The target was ClpS, the ATP-dependent Clp protease adapter protein of Pseudomonas syringae pv. tomato.

Target sequence: MHAFSKIRLTFNQDGPQSHEDDSAGIAVQDAKPTLQAPPMYKVVLFNDDYTPMDFVVEVLEVFFNLNRELATKVMLAVHTEGRAVCGLFTRDIAETKAAQVNQYARESQHPLLCEIEKDG

Starting antibody Fv, with heavy (HC) and light (LC) chains each numbered sequentially: VH: QVQLVQSGAEVKKPGSSVKVSCKASGYSFDEVFMSWVRQAPGQGLEYLGIIVPLLDKTNYNEKFKGRVTITADKSTSTAYMELSSLRSEDTAVYYCARQLPFESSDDDDGFVWGQGTMVTVSS VL: DVVMTQSPLSLPVTLGQPASISCRSSQSLLYSNGKNSLYWFQQRPGQSPRRLIYEGSNRASGVPDRFSGSGSGTDFTLKISRVEAEDVGVYYCMQFPKFRLTFGQGTKLEIK

In silico complex, binder last:
């Protein structure tokens, strides 16, 4: 999973970013940058007795952009350990990934469960 | 075409150890289950343990836990089973088997047996 | 562990007649896509086991169409529509990978 630890902060991306500054009344000025990584969240898949292994591989390829070899490794870890981390993301991305996986699983009539956990 | 070739027959004394090899060819060794099964003369098939070579993760039949060690060498596509503290009742044919995690309609090699290795334990 | 129970354990059959072997598992082998984690193997005298049926009902390559698997969940059947002399041997059901690998006791098929 080390590949995901290299996701850089995208503070220079031209995303639609707005800072709602609710601290103006008490605040020290917007501070000089201090390099502090945002809180990260693990996205975790859990084993069950019903979801077929090839569906789990598909989920990993589609929603986590893993190649076949790495997706198979993670699927086997889910099977053998009961759970495995699929990726590490900021909170909002992790929540979106878990929701998408759960929705896709239910639409495909599989009980596969995906949740997030704070890293650290 | 997947083929599993096991090491040759062995004759062992009680109290010693045996290590049987199982070399896979014709398929990727990493993304499989490799299991070991034995068959005593005139008896049924008995599961010993399994390895997932990609994860280097093993699971053993509790009956043999403590005496059996299963390993894999990915660079040579070879799995090994070592059974220690041998007794006469360990006399059996030992098989390796390889299974894909899931099968497709185009893959007839989803489960393959090795040819077996006779291990005879006698004084 | 899931217990796999075969019946009968001994099956004498007249050449050319049908044969049927039952396998029952202590837990359901059914995945949510409708496939079962069940295999049937044939072991001829002096040989390694050979795969006959996978996923409960799919015939392996090279297996004659007189062999068929049926059933789902906990109850499975292997049928041979017309037994031939080459069918002598021991037949095993097995489940894996849904649970830890377990075998049935084996059914010895003989020509009477």
């Amino acid at each position: 999973m080390h590949a995901f630890s290299k996701i850089r902060l995208t503070f220079n991306q031209d995303g639609p970013q707005s800072h709602e500054d609710d601290s103006a009344g008490i605040a020290v000025q917007d501070a000089k940058p201090t390099l502090q990584a945002p809180p990260m969240y693990k996205v975790v898949l859990f084993n069950d007795d019903y979801t077929p292994m090839d569906f789990v591989v598909e989920v990993l390829e589609v929603f986590f952009n893993l190649n076949r070899e790495l997706a198979t490794k993670v699927m086997l870890a889910v099977h053998t350990e009961g759970r495995a981390v699929c990726g590490l993301f900021t909170r909002d991305i992790a929540e979106t990934k878990a929701a998408q996986v759960n929705q896709y699983a239910r639409e495909s009539q599989h009980p596969l469960l995906c949740e997030i956990e704070k890293d650290g | 075409q997947v083929q599993l070739v096991q090491s040759g027959a062995e004759v062992k004394k009680p109290g010693s150890s045996v290590k049987v090899s199982c070399k896979a060819s014709g398929y990727s060794f990493d993304e499989v289950f490799m299991s070991w099964v034995r068959q005593a003369p005139g008896q049924g098939l008995e599961y010993l343990g399994i390895i997932v070579p990609l994860l280097d993760k093993t699971n053993y039949n509790e009956k043999f836990k403590g005496r059996v060690t299963i390993t894999a060498d990915k660079s040579t596509s070879t799995a090994y089973m070592e059974l220690s503290s041998l007794r006469s009742e360990d006399t059996a044919v030992y098989y390796c088997a390889r299974q894909l995690p899931f099968e497709s309609s185009d893959d007839d090699d989803g489960f393959v047996w090795g040819q077996g290795t006779m291990v005879t334990v006698s004084s | 562990d899931v217990v796999m129970t075969q019946s009968p354990l001994s099956l004498p059959v007249t050449l050319g007649q049908p044969a049927s072997i039952s396998c029952r598992s202590s837990q359901s082998l059914l995945y949510s896509n409708g496939k079962n984690s069940l295999y049937w193997f044939q072991q001829r005298p002096g040989q390694s086991p050979r795969r006959l049926i996978y996923e409960g009902s799919n015939r392996a390559s090279g297996v004659p169409d007189r062999f068929s698997g049926s059933g789902s969940g906990t109850d499975f059947t292997l049928k041979i529509s017309r037994v031939e002399a080459e069918d002598v041997g021991v037949y095993y059901c097995m489940q894996f990978p849904k649970f830890r690998l377990t075998f049935g006791q084996g059914t010895k098929l003989e020509i009477k």

Nothing was measured in an assay; all structures and effects on binding were predicted by a model.

The first variant, HC K57N with LC Y31V and N33L, ranked far worse than the starting design, which remained the incumbent. HC Lys57 had formed a salt bridge with target Glu81, while LC Tyr31 and Asn33 lay against target Pro52. Losing the charge or the aromatic ring may have mattered, but the variant could not be placed reliably.

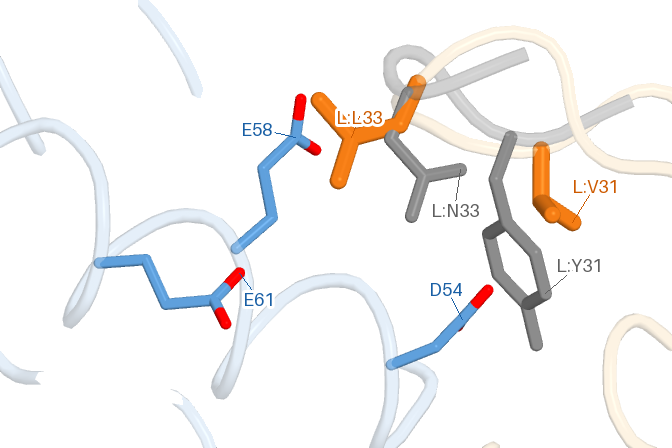
LC Y31V and N33L near target Asp54, Glu58 and Glu61 (blue), with the old binder overlaid on the new pose, old side chains gray and new ones orange. These views use one predicted model apiece and draw its polar contacts as dashes; a bond that most other predictions lack is treated as absent in the text.

HC E31N and L54H with LC S32L were expected to hurt greatly. The original HC residues had touched target Thr72 and Lys73, and LC Ser32 had hydrogen-bonded to target His110 and the Tyr50 backbone. Leucine lacks serine's hydroxyl, a plausible cost, though the new pose was uncertain.

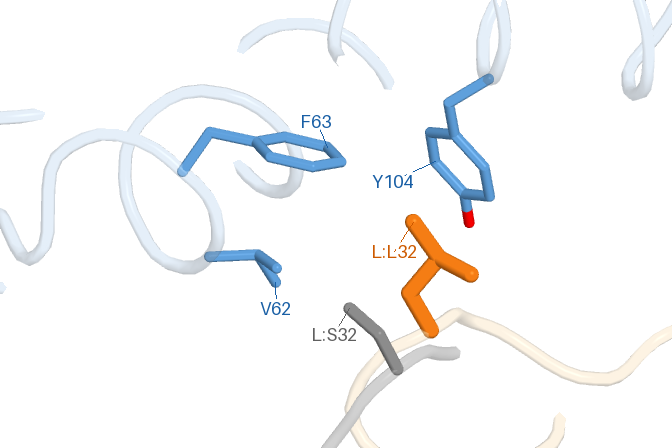
LC S32L in overlay, with target Val62, Phe63 and Tyr104.

Combining HC P101W with LC Y31N and S32K was far inferior by the score. HC Pro101 had rested on target Met75 and Leu76. Tryptophan and lysine may have crowded sites that held small residues, but no dependable structure emerged to show it.

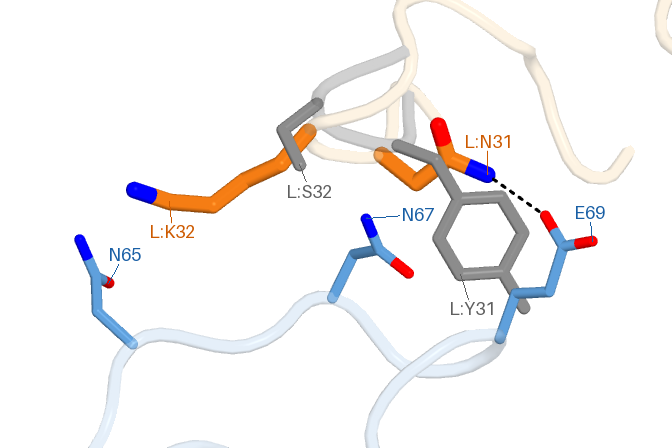
LC S32K and Y31N in overlay, with target Asn65, Asn67 and Glu69.

HC L55I with LC Y31Q ranked worse. HC Leu55 had covered Lys73, Leu76 and Ala77 on a target helix, and LC Tyr31 had met target Tyr50 and Pro52 in a loop. With the variant's placement unresolved, neither change could be blamed.

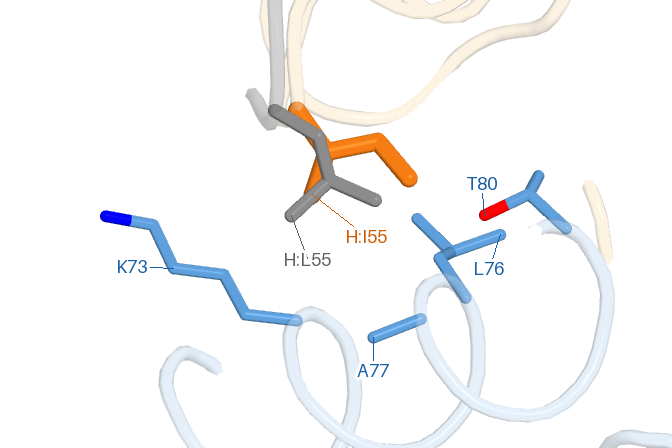
HC L55I with target Lys73, Leu76, Ala77 and Thr80.

HC L55I with LC P97L and R100K ranked about level with the incumbent and was not kept. HC Ile55 retained target Lys73 and Leu76 and traded Ala77 for Thr80. LC Pro97 had touched target Met53 and made a backbone hydrogen bond to His79; leucine lay against target Asp49 instead. That aspartate gained a hydrogen bond from LC Gln27 and lost its packing with LC Lys98, so gains and losses may have cancelled. LC position 100 had no lasting target contact either way.

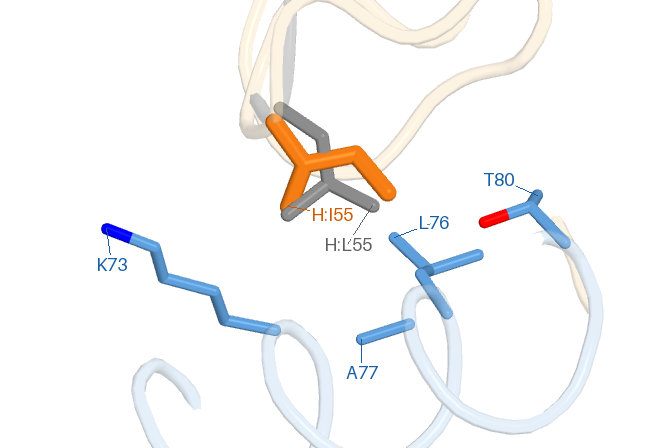
HC L55I beside target Lys73, Leu76, Ala77 and Thr80.

The pair HC L55I and LC P97L ranked far worse than the incumbent and yielded no trustworthy pose. It differed from the previous variant only in lacking LC R100K, so lysine appeared helpful in this background, for reasons the contacts did not reveal.

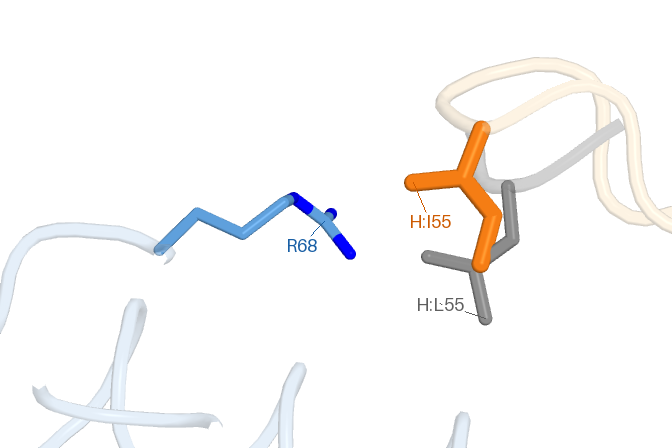
HC L55I in overlay, with target Arg68.

HC E31R with LC P97F was roughly equal by the score, and the incumbent stayed. The binder adopted a different pose. HC Arg31 left target Thr72 to hydrogen-bond with Asn65 and the backbones of Glu61 and Leu66, while LC Phe97 met target Gln103. The tie therefore said little about the original site.

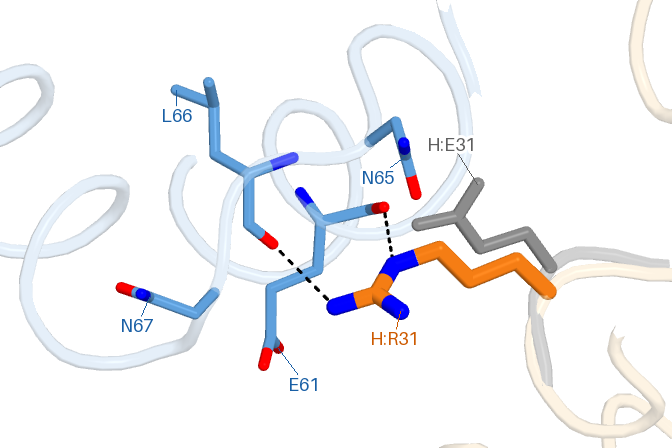
HC E31R in overlay, with target Glu61, Asn65, Leu66 and Asn67.

HC F102H and LC N33Y together were expected to hurt badly. HC Phe102, in CDR-H3, had nestled among target Met53, Asp54, Val57, Arg68 and Met75. The more polar histidine probably suited this partly hydrophobic patch less well, and tyrosine added bulk where LC Asn33 had met target Pro52. The new contacts were uncertain.

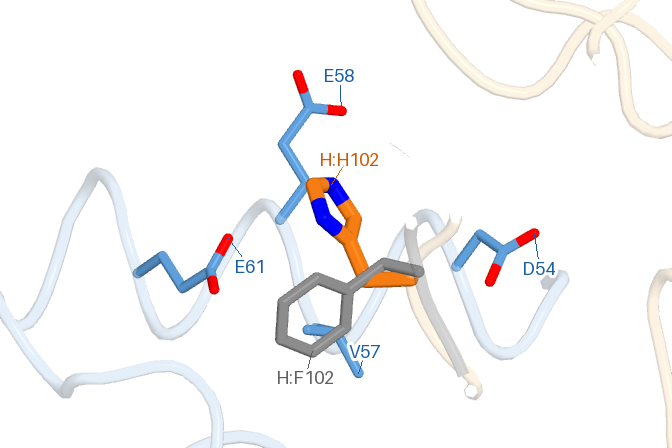
HC F102H in overlay, with target Asp54, Val57, Glu58 and Glu61.

A variant carrying HC E31L and LC S32V was far inferior by the score. Nonpolar side chains replaced both the glutamate beside target Thr72 and the serine bonded to target Tyr50 and His110. No pose was convincing, but the result again suggested a role for the serine hydroxyl.

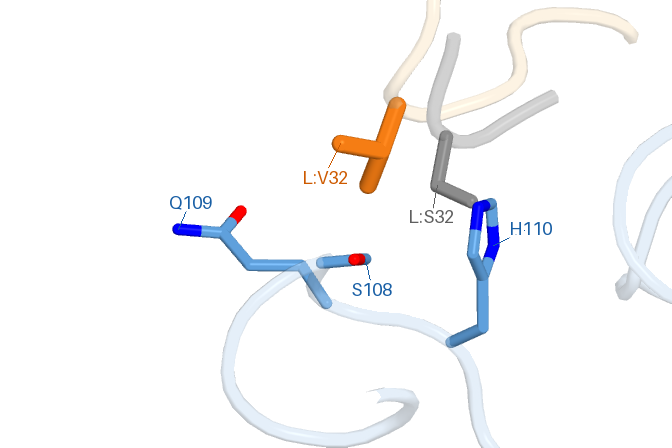
LC S32V in overlay, with target Ser108, Gln109 and His110.

HC L55E with LC N33W ranked far worse. It put a charge where leucine had covered target Leu76 and Ala77, and a large ring where asparagine had touched target Pro52. Either could have disrupted the fit, which could no longer be modelled reliably.

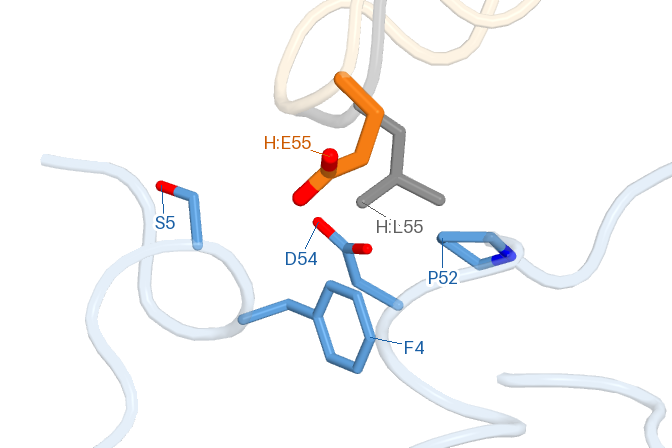
HC L55E in overlay, with target Phe4, Ser5, Pro52 and Asp54.

HC P101F and F102L with LC P97L were expected to hurt severely. HC Pro101 and Phe102 had both contacted target Met75. Moving the ring one position earlier kept the pair hydrophobic yet left the pose in doubt, suggesting that shape mattered as well.

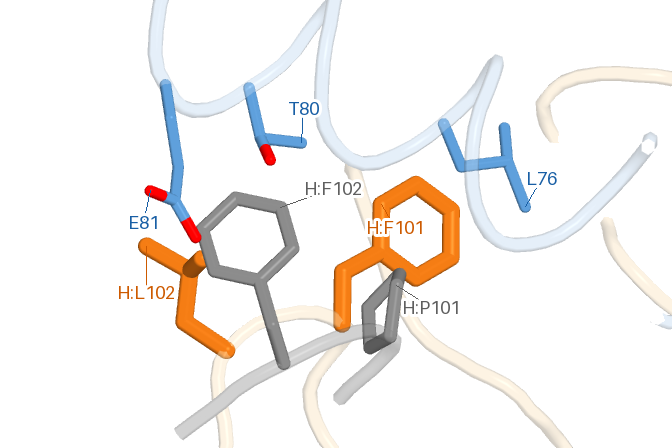
HC P101F and F102L in overlay, with target Leu76, Thr80 and Glu81.

HC F102E with LC S32W ranked far worse. Glutamate would be costly to bury against target Met53, Val57 and Met75, and tryptophan could hardly copy serine's close bonding to the target Tyr50 backbone. Without a settled pose, both explanations remained inferences.

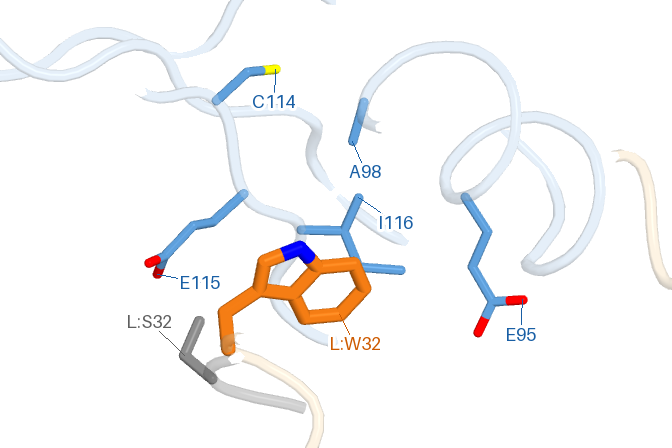
LC S32W in overlay, with target Glu95, Ala98, Cys114, Glu115 and Ile116.

HC L55I with HC P101I ranked far better and became the incumbent. HC Ile55 kept target Lys73 and Leu76 but lost Ala77, while HC Ile101 kept target Leu76 but lost Met75. The gains lay nearby: HC Glu31 formed a salt bridge with target Arg68, HC Leu54 reached target Leu76, and HC Phe102 reached target Thr72. LC Ser32 stopped packing against target Tyr50. The branched hydrophobic side chains may have seated the HC loops better around the helix, although neither change was tested alone.

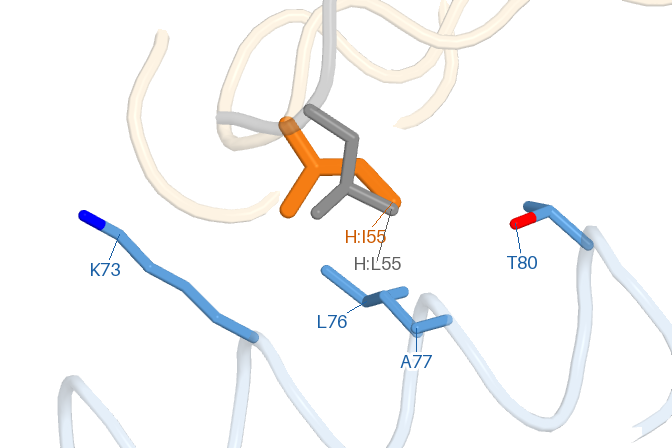
HC L55I and target Lys73, Leu76, Ala77 and Thr80.

On that background, HC F29L with LC Y31Q and P97L was slightly superior by the score and was carried forward. LC Pro97 had by then only grazed target Asp49 and His79, whereas leucine lay against Asp49 and Tyr50. LC Gln31 kept target Tyr50 but gave up Asp49, and LC Gln27 and the LC Ser28 backbone gained hydrogen bonds to that tyrosine. This fuller engagement of the loop perhaps just outweighed losing the HC Glu31 salt bridge and the contact of HC Phe33 with target His79. HC position 29 had no steady contact before or after.

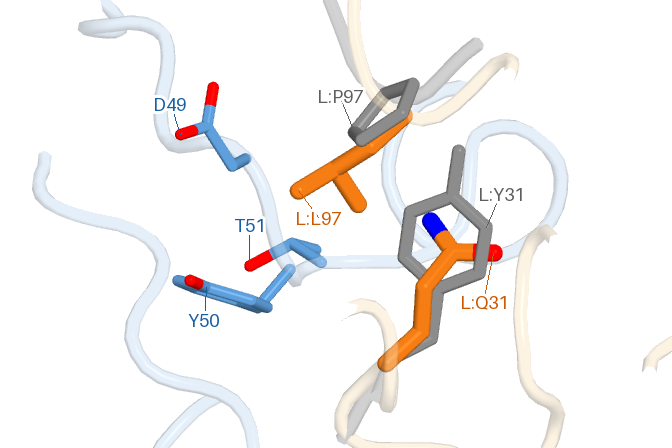
LC Y31Q and P97L with target Asp49, Tyr50 and Thr51.

HC I101F and F102L with LC F99P ranked far worse than the new incumbent. HC Phe101 spread from target Leu76 onto Thr72 and Met75, the very residues that HC Leu102 relinquished. LC Pro99 kept target His79 but lost Thr80, and the bond from LC Ser28 to target Tyr50 disappeared. New HC contacts with target His2 and Phe4 apparently did not compensate. The ring again seemed better placed at HC position 102.

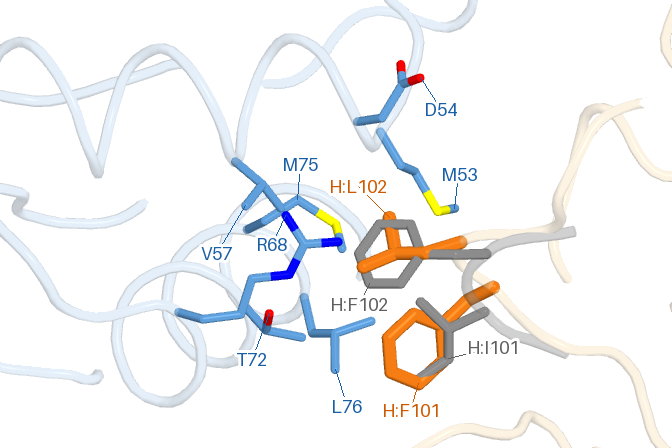
HC I101F and F102L with target Met53, Val57, Thr72, Met75 and Leu76.

LC Q31F, L97R and K98N were expected to hurt greatly and were dropped. LC Phe31 extended from target Tyr50 to Thr51 and Pro52. LC Arg97 took over the salt bridge to target Asp49 from LC Lys98, whose replacement made only a hydrogen bond. However, target Tyr50 lost its packing with LC position 97 and its bonds to LC Gln27 and Ser28, and HC Asp30 approached the like-charged target Glu69. These costs probably outweighed the added packing.

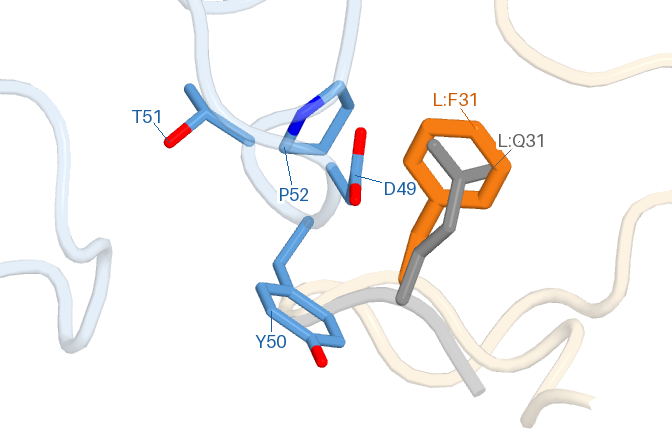
LC Q31F with target Asp49, Tyr50, Thr51 and Pro52.

HC Q99R with LC R100K ranked slightly better, and both changes were kept. Neither position touched the target consistently before or after, so the contacts did not explain the gain.

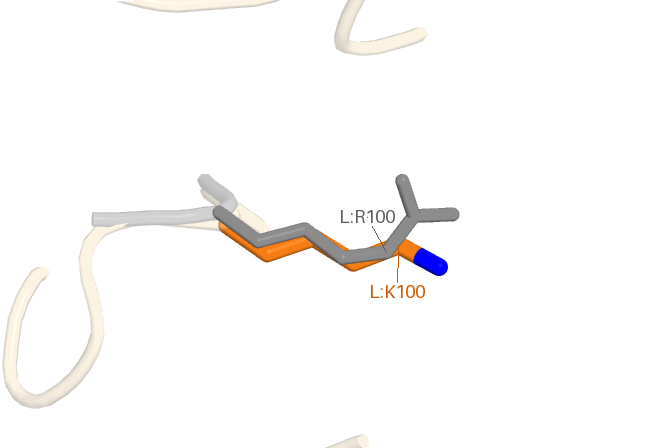
LC R100K, with no target residue close enough to draw.

The best design ranked far better than the start and carried HC F29L, L55I, Q99R and P101I with LC Y31Q, P97L and R100K.

Final sequence: VH: QVQLVQSGAEVKKPGSSVKVSCKASGYSLDEVFMSWVRQAPGQGLEYLGIIVPLIDKTNYNEKFKGRVTITADKSTSTAYMELSSLRSEDTAVYYCARRLIFESSDDDDGFVWGQGTMVTVSS VL: DVVMTQSPLSLPVTLGQPASISCRSSQSLLQSNGKNSLYWFQQRPGQSPRRLIYEGSNRASGVPDRFSGSGSGTDFTLKISRVEAEDVGVYYCMQFLKFKLTFGQGTKLEIK

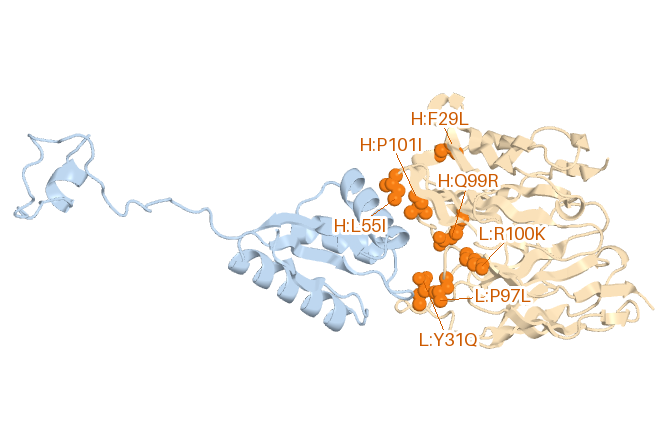
The final complex, with the target pale blue, the binder pale orange and changed side chains as orange spheres.

The predictions favored hydrophobic cover for target Leu76, supplied by HC Phe33, Val52, Leu54, Ile55 and Ile101, with the isoleucine pair bringing the only large gain. Beside it they favored HC Phe102 against target Met53, Val57 and Met75. The target's Asp49 and Tyr50 loop was best served by LC Leu97 and Gln31 for packing and by LC Gln27, Ser28 and Ser32 for hydrogen bonds. LC Phe99 covered target His79 and Thr80, while HC Lys57 and LC Lys98 supplied positive charges for target Glu81 and Asp49, respectively.

The predictions disfavored replacing HC Phe102 or LC Ser32, putting an aromatic ring at HC position 101, placing a charge at HC position 55, or swapping LC Asn33 for leucine or an aromatic residue. Each warning rested on combined changes, and context mattered: HC L55I, LC Y31Q and LC P97L all appeared in inferior variants before joining the best design.